# Fitting a minibinder to a BlaI/MecI/CopY family regulator

A proline sits within a helix of our target, a BlaI/MecI/CopY family transcriptional regulator, and offers its ring as a small nonpolar platform. Both helices of a 63-residue minibinder lean on it.

Target sequence: MEGTKENDVAHLFKKDLAARRWQAGQFSIRCKGVVPLMKRKKAHQLTNSELILMEILWQADHPLCRPEIISAAVNERGEPLFAVSSFHLLVNELLEKGYIKVTNGTGRGRKHARSYAPTLTRNQHFALQIVQSGNFAPMDIPDIVCSLLQYAKVDDASMVLHKIEEQAEQVTAAY

Starting binder: MTEEERQEAIESLEEAALGFDISMEGMRETGAVNTKQGRSIYKIFKAARRLVMLQLEAVKRMS

Every structure and every shift in binding here is computed, and none is measured.

That proline is target P142. Binder helix 1 covers it along with nearby target P138 and M139, while helix 2 also follows the target from A157 to V171. Each mutant is built from, and compared with, the parent sequence, meaning the best design so far.

## F45Y and R61Y

Q: In binder helix 2, F45 rests on target P142 and V145, while R61 has no lasting contact. What do F45Y and R61Y do to binding?

A: They impair predicted binding severely, and the mutant finds no reliable position on the target. Burying a tyrosine hydroxyl against nonpolar side chains could be costly, though R61Y may contribute. We keep the starting design.

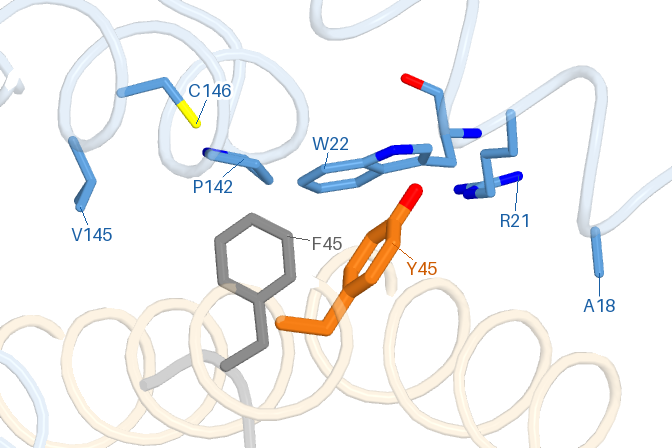
F45Y beside target P142, V145 and C146, with the old side chain gray, the new one orange and target residues blue. Here and below, any dashes link polar atoms that lie close in one sampled model; some don't hold up in repeat predictions, and the text doesn't count them.

## E15L, I44V and Q55A

Q: Binder E15, in helix 1, lies against target P138 and M139. In helix 2, I44 meets target A157 and V160, and Q55 meets target V171. Would a mutant with E15L, I44V and Q55A lose its grip?

A: Yes, its predicted grip loosens greatly, so we discard it. Its placement is uncertain. The shorter side chains at 44 and 55 may give up useful packing, but we cannot separate that from losing the glutamate.

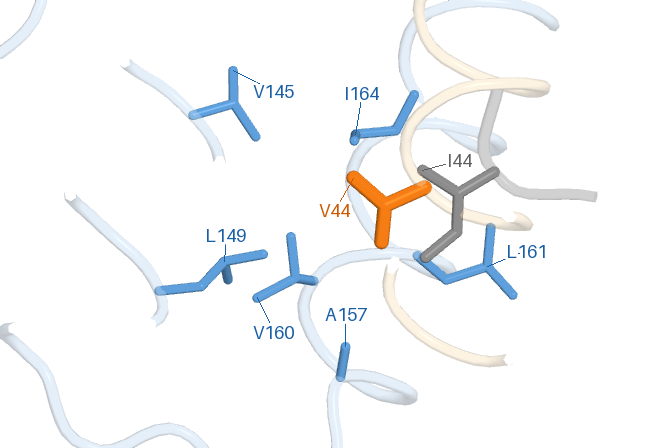
I44V among target A157, V160, L161 and I164.

## E15Y and S23E

Q: Along binder helix 1, E15 touches target P138 and M139, and S23 touches target P142. Do E15Y and S23E weaken the interaction?

A: Yes, the modelled interaction weakens, and the parent sequence stays. No trustworthy complex emerges. Both replacements are larger, so crowding near the target's prolines is one possible cause.

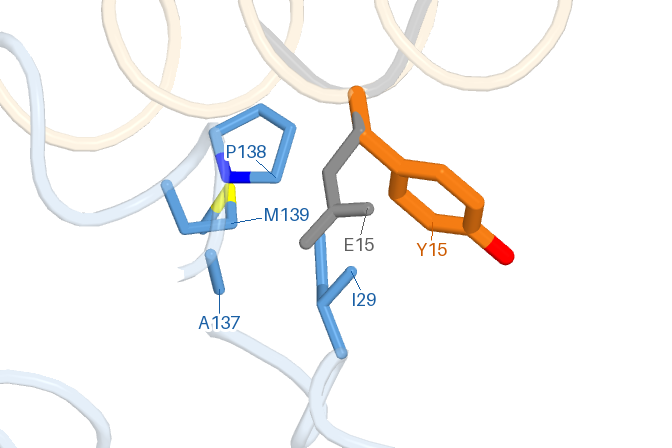
E15Y near target P138 and M139, with the mutant overlaid on the parent's pose.

## E11L and I41F

Q: Binder E11, in helix 1, has no regular partner, and I41, in helix 2, grazes target C146. With E11L and I41F, does the binder retain less affinity than the parent sequence?

A: No, its predicted affinity is about the same. L11 stays unengaged, while F41 lies against target C146, L149 and Q150. Binder S23 loses target P142, which may offset the added packing. Neither change is kept.

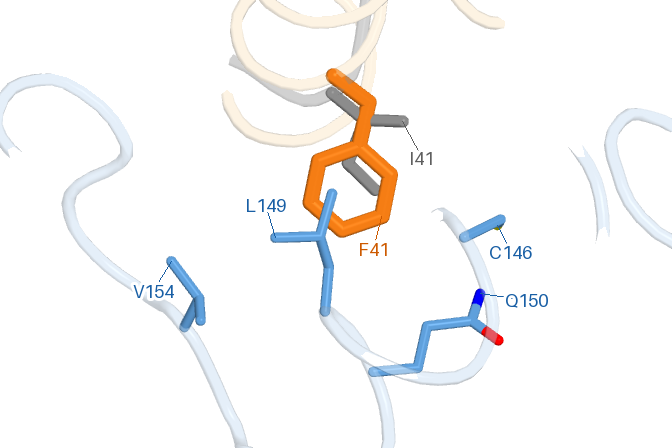
I41F beside target C146, L149, Q150 and V154.

## A47V and A58L

Q: In binder helix 2, A47 sits against target I164, and A58 makes no consistent contact. Is the version with A47V and A58L a better binder than the parent sequence?

A: No, it is predicted to be far poorer, and we drop it. Both changes add nonpolar bulk, but without a dependable structure we cannot tell whether one of them or the combination is responsible.

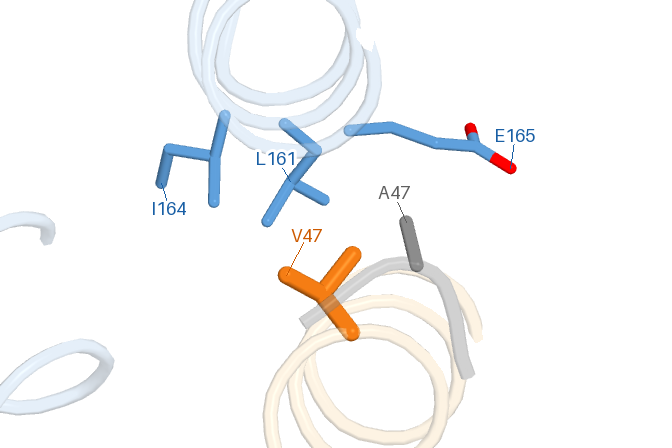
A47V near target L161, I164 and E165.

## F20Y, I22M and S40W

Q: In binder helix 1, F20 covers target I141 and P142, and I22 brushes target M139. In helix 2, S40 just reaches target A157. How do F20Y, I22M and S40W affect binding?

A: They sharply impair computed binding and are not kept. The binder has no clear resting place. A hydroxyl on the nonpolar patch or a tryptophan in a serine's space could each be disruptive.

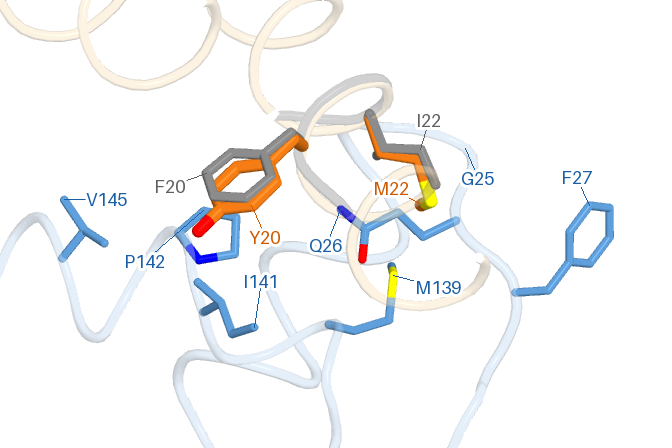
F20Y and I22M near target M139, I141 and P142, with the mutant overlaid on the parent's pose.

## S40D, L54P and A58M

Q: Along binder helix 2, S40 skims target A157, L54 rests on target A168, and A58 lacks a steady partner. Would S40D, L54P and A58M loosen the binder's grip?

A: No, its predicted grip tightens, and this becomes the parent sequence. The binder shifts: P54 meets target V171 and Y175, and M58 also lies against that tyrosine. Binder D40 comes close to the like charge of target D156, but binder K36 forms a salt bridge with D156. Binder A47 gains target E165, L51 gains target V171, and I44 leaves target A157.

Proline and methionine both pack well on aromatic rings, which may repay proline's usual cost in a helix. Still, no single change can take the credit.

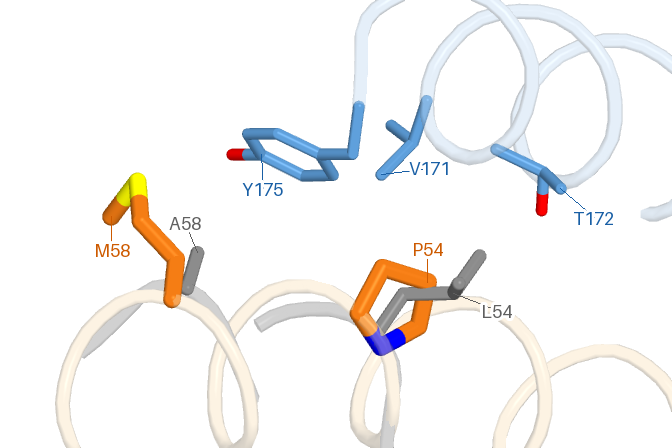
L54P and A58M near target V171, T172 and Y175, with the old binder overlaid on the new pose.

## A47V

Q: Binder A47, in helix 2, now touches target I164 and E165. Does A47V alone weaken the interaction?

A: No, the modelled interaction tightens, and we keep the valine. V47 rests on target I164. Binder D40 gains target A157 and S158, and I41 gains target L149, while binder L51 and P54 lose target Q167 and V171, respectively. A little more bulk probably seats the helix better. The earlier loss with A47V may therefore reflect A58L or the different parent sequence.

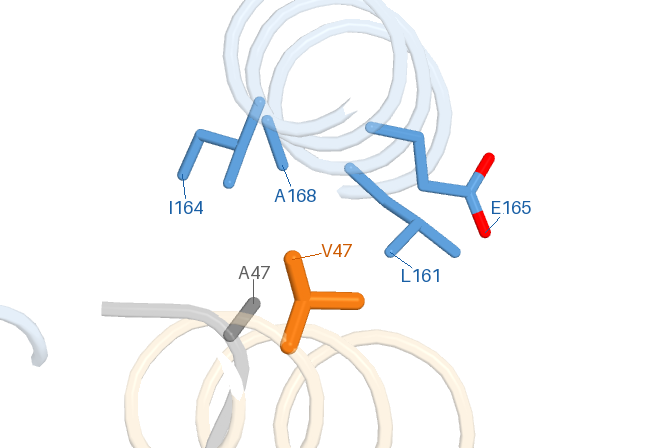
A47V among target L161, I164, E165 and A168.

## E15D and K36M

Q: Binder E15, in helix 1, contacts target P138 and M139, while K36, in helix 2, pairs with target D156. Does a mutant with E15D and K36M retain less affinity?

A: Yes, it is predicted to retain far less, and we set it aside. No bound arrangement is convincing. Methionine cannot form the salt bridge, and aspartate has less reach than glutamate, so either could matter.

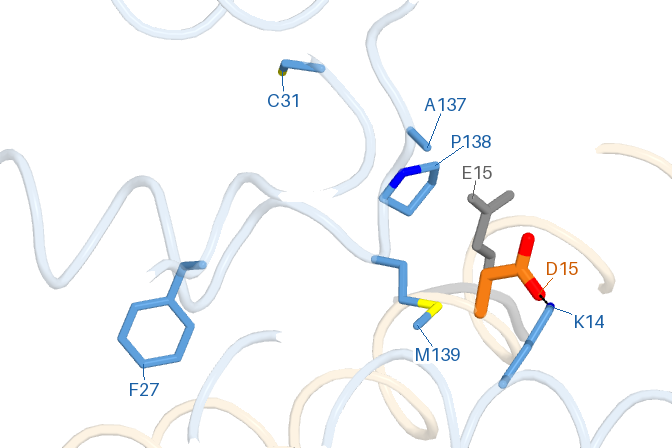
E15D near target A137, P138 and M139.

## E15K and G19P

Q: In binder helix 1, E15 lies on target P138 and M139, and G19 lightly touches target M139 and P142. Do E15K and G19P make a better binder?

A: No, the prediction is a much poorer binder with no settled position, so the parent sequence stands. Proline may distort the helix where it passes close to the target, and the charge reversal may add its own cost.

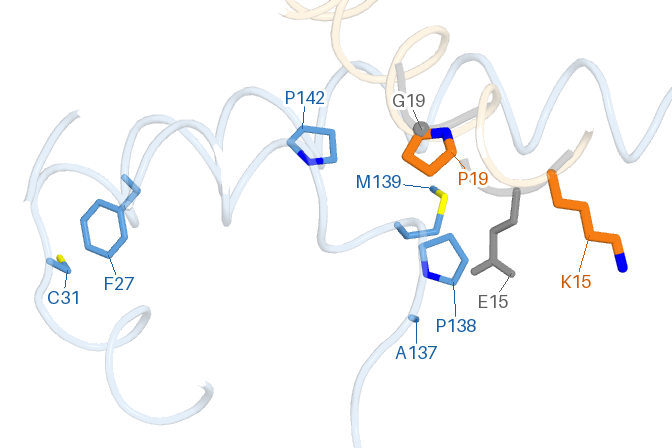
E15K and G19P near target P138, M139 and P142.

## F20K, K43E and I44M

Q: Binder F20, in helix 1, sits on target I141 and P142. In helix 2, K43 lies along target L161, and I44 meets target V160, L161 and I164. What happens to binding with F20K, K43E and I44M?

A: Predicted binding falls steeply, and none is kept. We have no reliable complex to inspect. Trading an aromatic ring for a charge on a nonpolar patch is a plausible cause, though the helix 2 changes could also disturb packing.

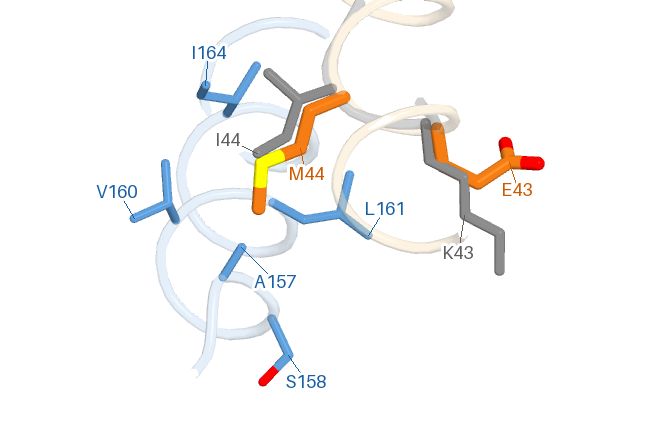
I44M and K43E near target V160, L161 and I164, with the mutant overlaid on the parent's pose.

## T2S, I22E and D40E

Q: Binder T2, in a loop, has no stable contact, and I22, in helix 1, grazes target M139. In helix 2, D40 touches target A157 and S158, near D156. Would the binder lose grip with T2S, I22E and D40E?

A: Yes, its computed grip loosens greatly, and we keep the parent sequence. The mutant's placement is unresolved. Glutamate at 22 may suit the target's methionine poorly, and a longer acid at 40 may not fit beside the target's acidic loop.

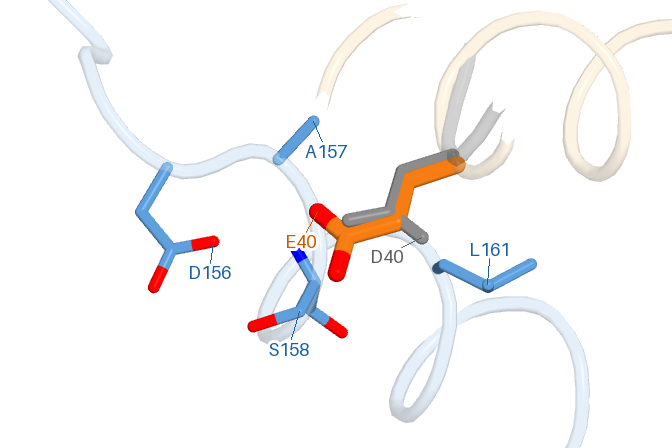
D40E near target D156, A157 and S158, with the mutant overlaid on the parent's pose.

## Q37I and A48L

Q: In binder helix 2, Q37 hydrogen-bonds to the backbone of target V154 and A157, while A48 has no persistent contact. Do Q37I and A48L weaken the interaction?

A: No, the predicted interaction tightens, and both join the parent sequence. I37 nestles against target V9 and A157, and L48 just reaches target V145 and I164. Burying nonpolar surface may be worth more here than hydrogen bonds that compete with water, though neither change is tested alone.

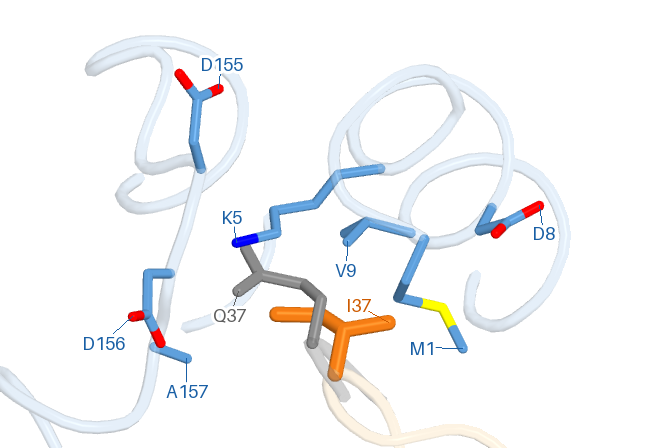
Q37I near target V9, D156 and A157.

## A32Q, V47I and L51F

Q: Binder A32, in the connecting loop, touches target L12. In helix 2, V47 now meets target I164 and E165, and L51 meets target A168. Do A32Q, V47I and L51F leave the binder with less affinity?

A: Yes, it is expected to retain less, so none is carried forward. Q32 and I47 keep the same partners, but F51 moves to target V171. The binder shifts, bringing its A16 onto target P138, while I37 loses target V9 and D40 loses target S158. The extra bulk may push helix 2 out of its seat.

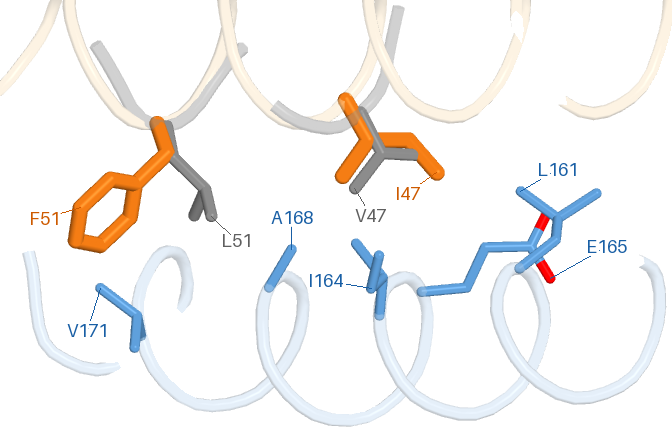
V47I and L51F along target I164, E165, A168 and V171.

## A16L, S23D and R50Q

Q: In binder helix 1, A16 brushes target P138 and I141, and S23 rests on target P142. R50, in helix 2, now has no steady partner. Is the version with A16L, S23D and R50Q the better binder?

A: No, it is predicted to be far poorer, and we discard it. L16 lies against target P138 and I141, and Q50 stays unengaged. D23 keeps target P142, adding a salt bridge to target R21 and a hydrogen bond to W22. The binder shifts, and its L18, I22 and M27 reach target H11, K15 and W22, respectively. However, binder F20 loses target I141 and I37 loses target V9, so the new contacts may come at the expense of a better fit.

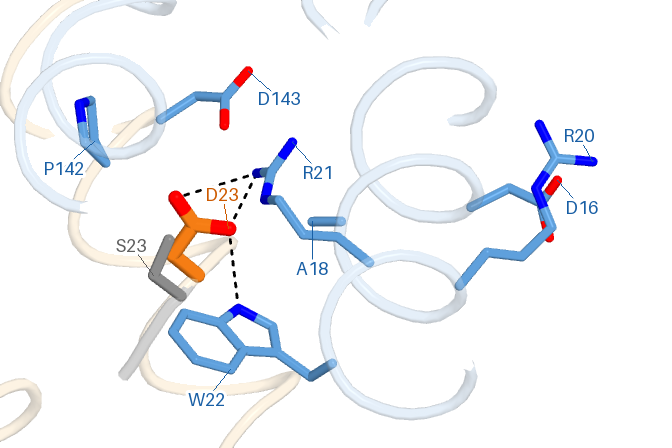
S23D near target R21, W22 and P142.

## S23L

Q: Binder S23, in helix 1, sits against target P142. What does S23L alone do to binding?

A: It impairs predicted binding greatly, so serine stays. L23 still touches target P142 and adds target F13, so the contacts do not explain the loss. Together with the glutamate and aspartate mutants, this suggests that the position prefers a small side chain.

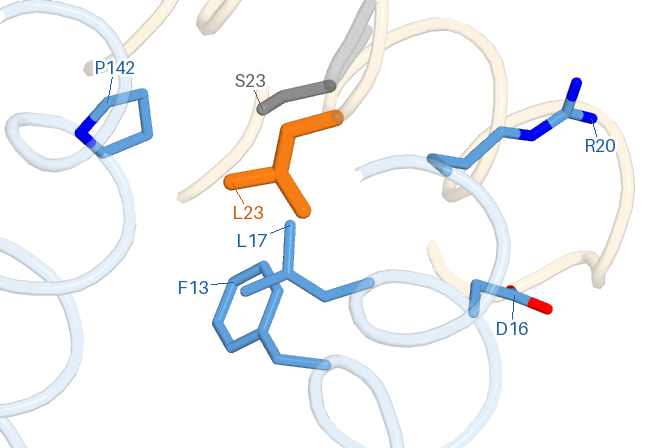
S23L near target F13, L17 and P142.

## L51V and Q55K

Q: In binder helix 2, L51 rests on target A168, and Q55 now makes no lasting contact. Would a mutant with L51V and Q55K lose its grip?

A: No, its modelled grip tightens, and it becomes the parent sequence. V51 keeps target A168 and makes a backbone hydrogen bond to target Y175. Binder K55 and M58 lie against that tyrosine, and L48 settles on target I164, although D40 loses its packing against target S158. The smaller valine may allow a closer approach, while lysine's long carbon chain suits an aromatic ring.

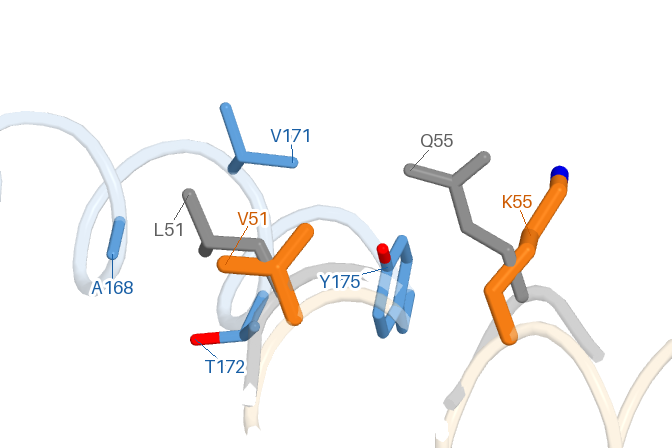
L51V and Q55K near target A168, V171, T172 and Y175.

## S12N

Q: Binder S12, in helix 1, only skims target P138. Does S12N weaken the interaction?

A: No, the predicted interaction is essentially unaffected, and we keep serine. N12 meets target P138 more fully, but a polar side chain at this edge apparently adds little.

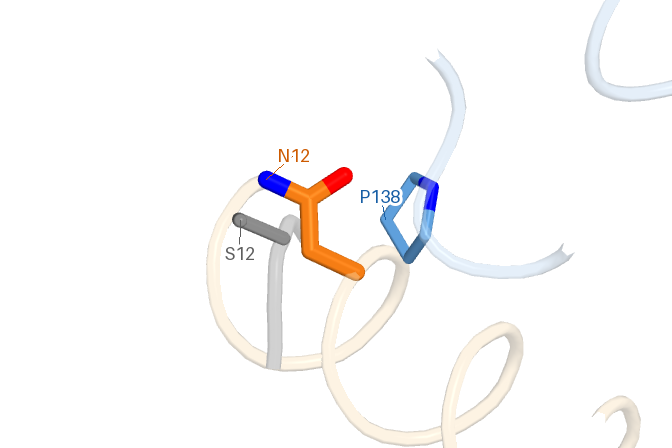
S12N beside target P138.

## What this target wants from a binder

The best design carries Q37I, S40D, A47V, A48L, L51V, L54P, Q55K and A58M. It is predicted to bind far better than the start, with a confidently modelled interface.

Final binder: MTEEERQEAIESLEEAALGFDISMEGMRETGAVNTKIGRDIYKIFKVLRRVVMPKLEMVKRMS

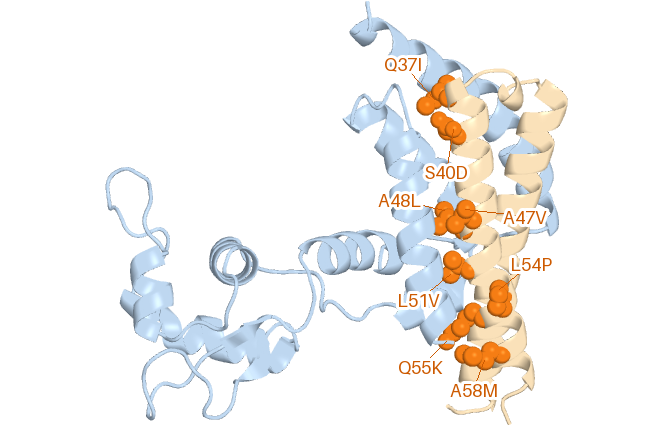
The whole final complex, with the target pale blue, the binder pale orange and side chains that differ from the start as orange spheres.

Around target P138, M139, I141 and P142, the predictions favor the binder's original surface: glutamate at 15, nonpolar L18 and I22, phenylalanines at 20 and 45, and small G19 and S23. Of these, only position 23 is tested alone, and L18 is never varied.

Along helix 2, they favor aliphatic side chains of moderate size. Binder I37 sits on target A157, I41 on target C146 and L149, I44, V47 and L48 around target I164, and V51 on target A168. At one end, binder K36 pairs with target D156, D40 hydrogen-bonds to the backbone of target S158, and K43 lies along target L161. At the other, binder P54, K55 and M58 gather around target Y175.

The predictions disfavor enlarging binder position 23. Less certainly, since these changes come in groups, they disfavor hydroxyls or charges at the phenylalanine positions, proline at 19, added bulk at 51 and loss of the K36 salt bridge. Extra contacts alone do not ensure better predicted binding, so judge each change by how the whole binder sits afterward.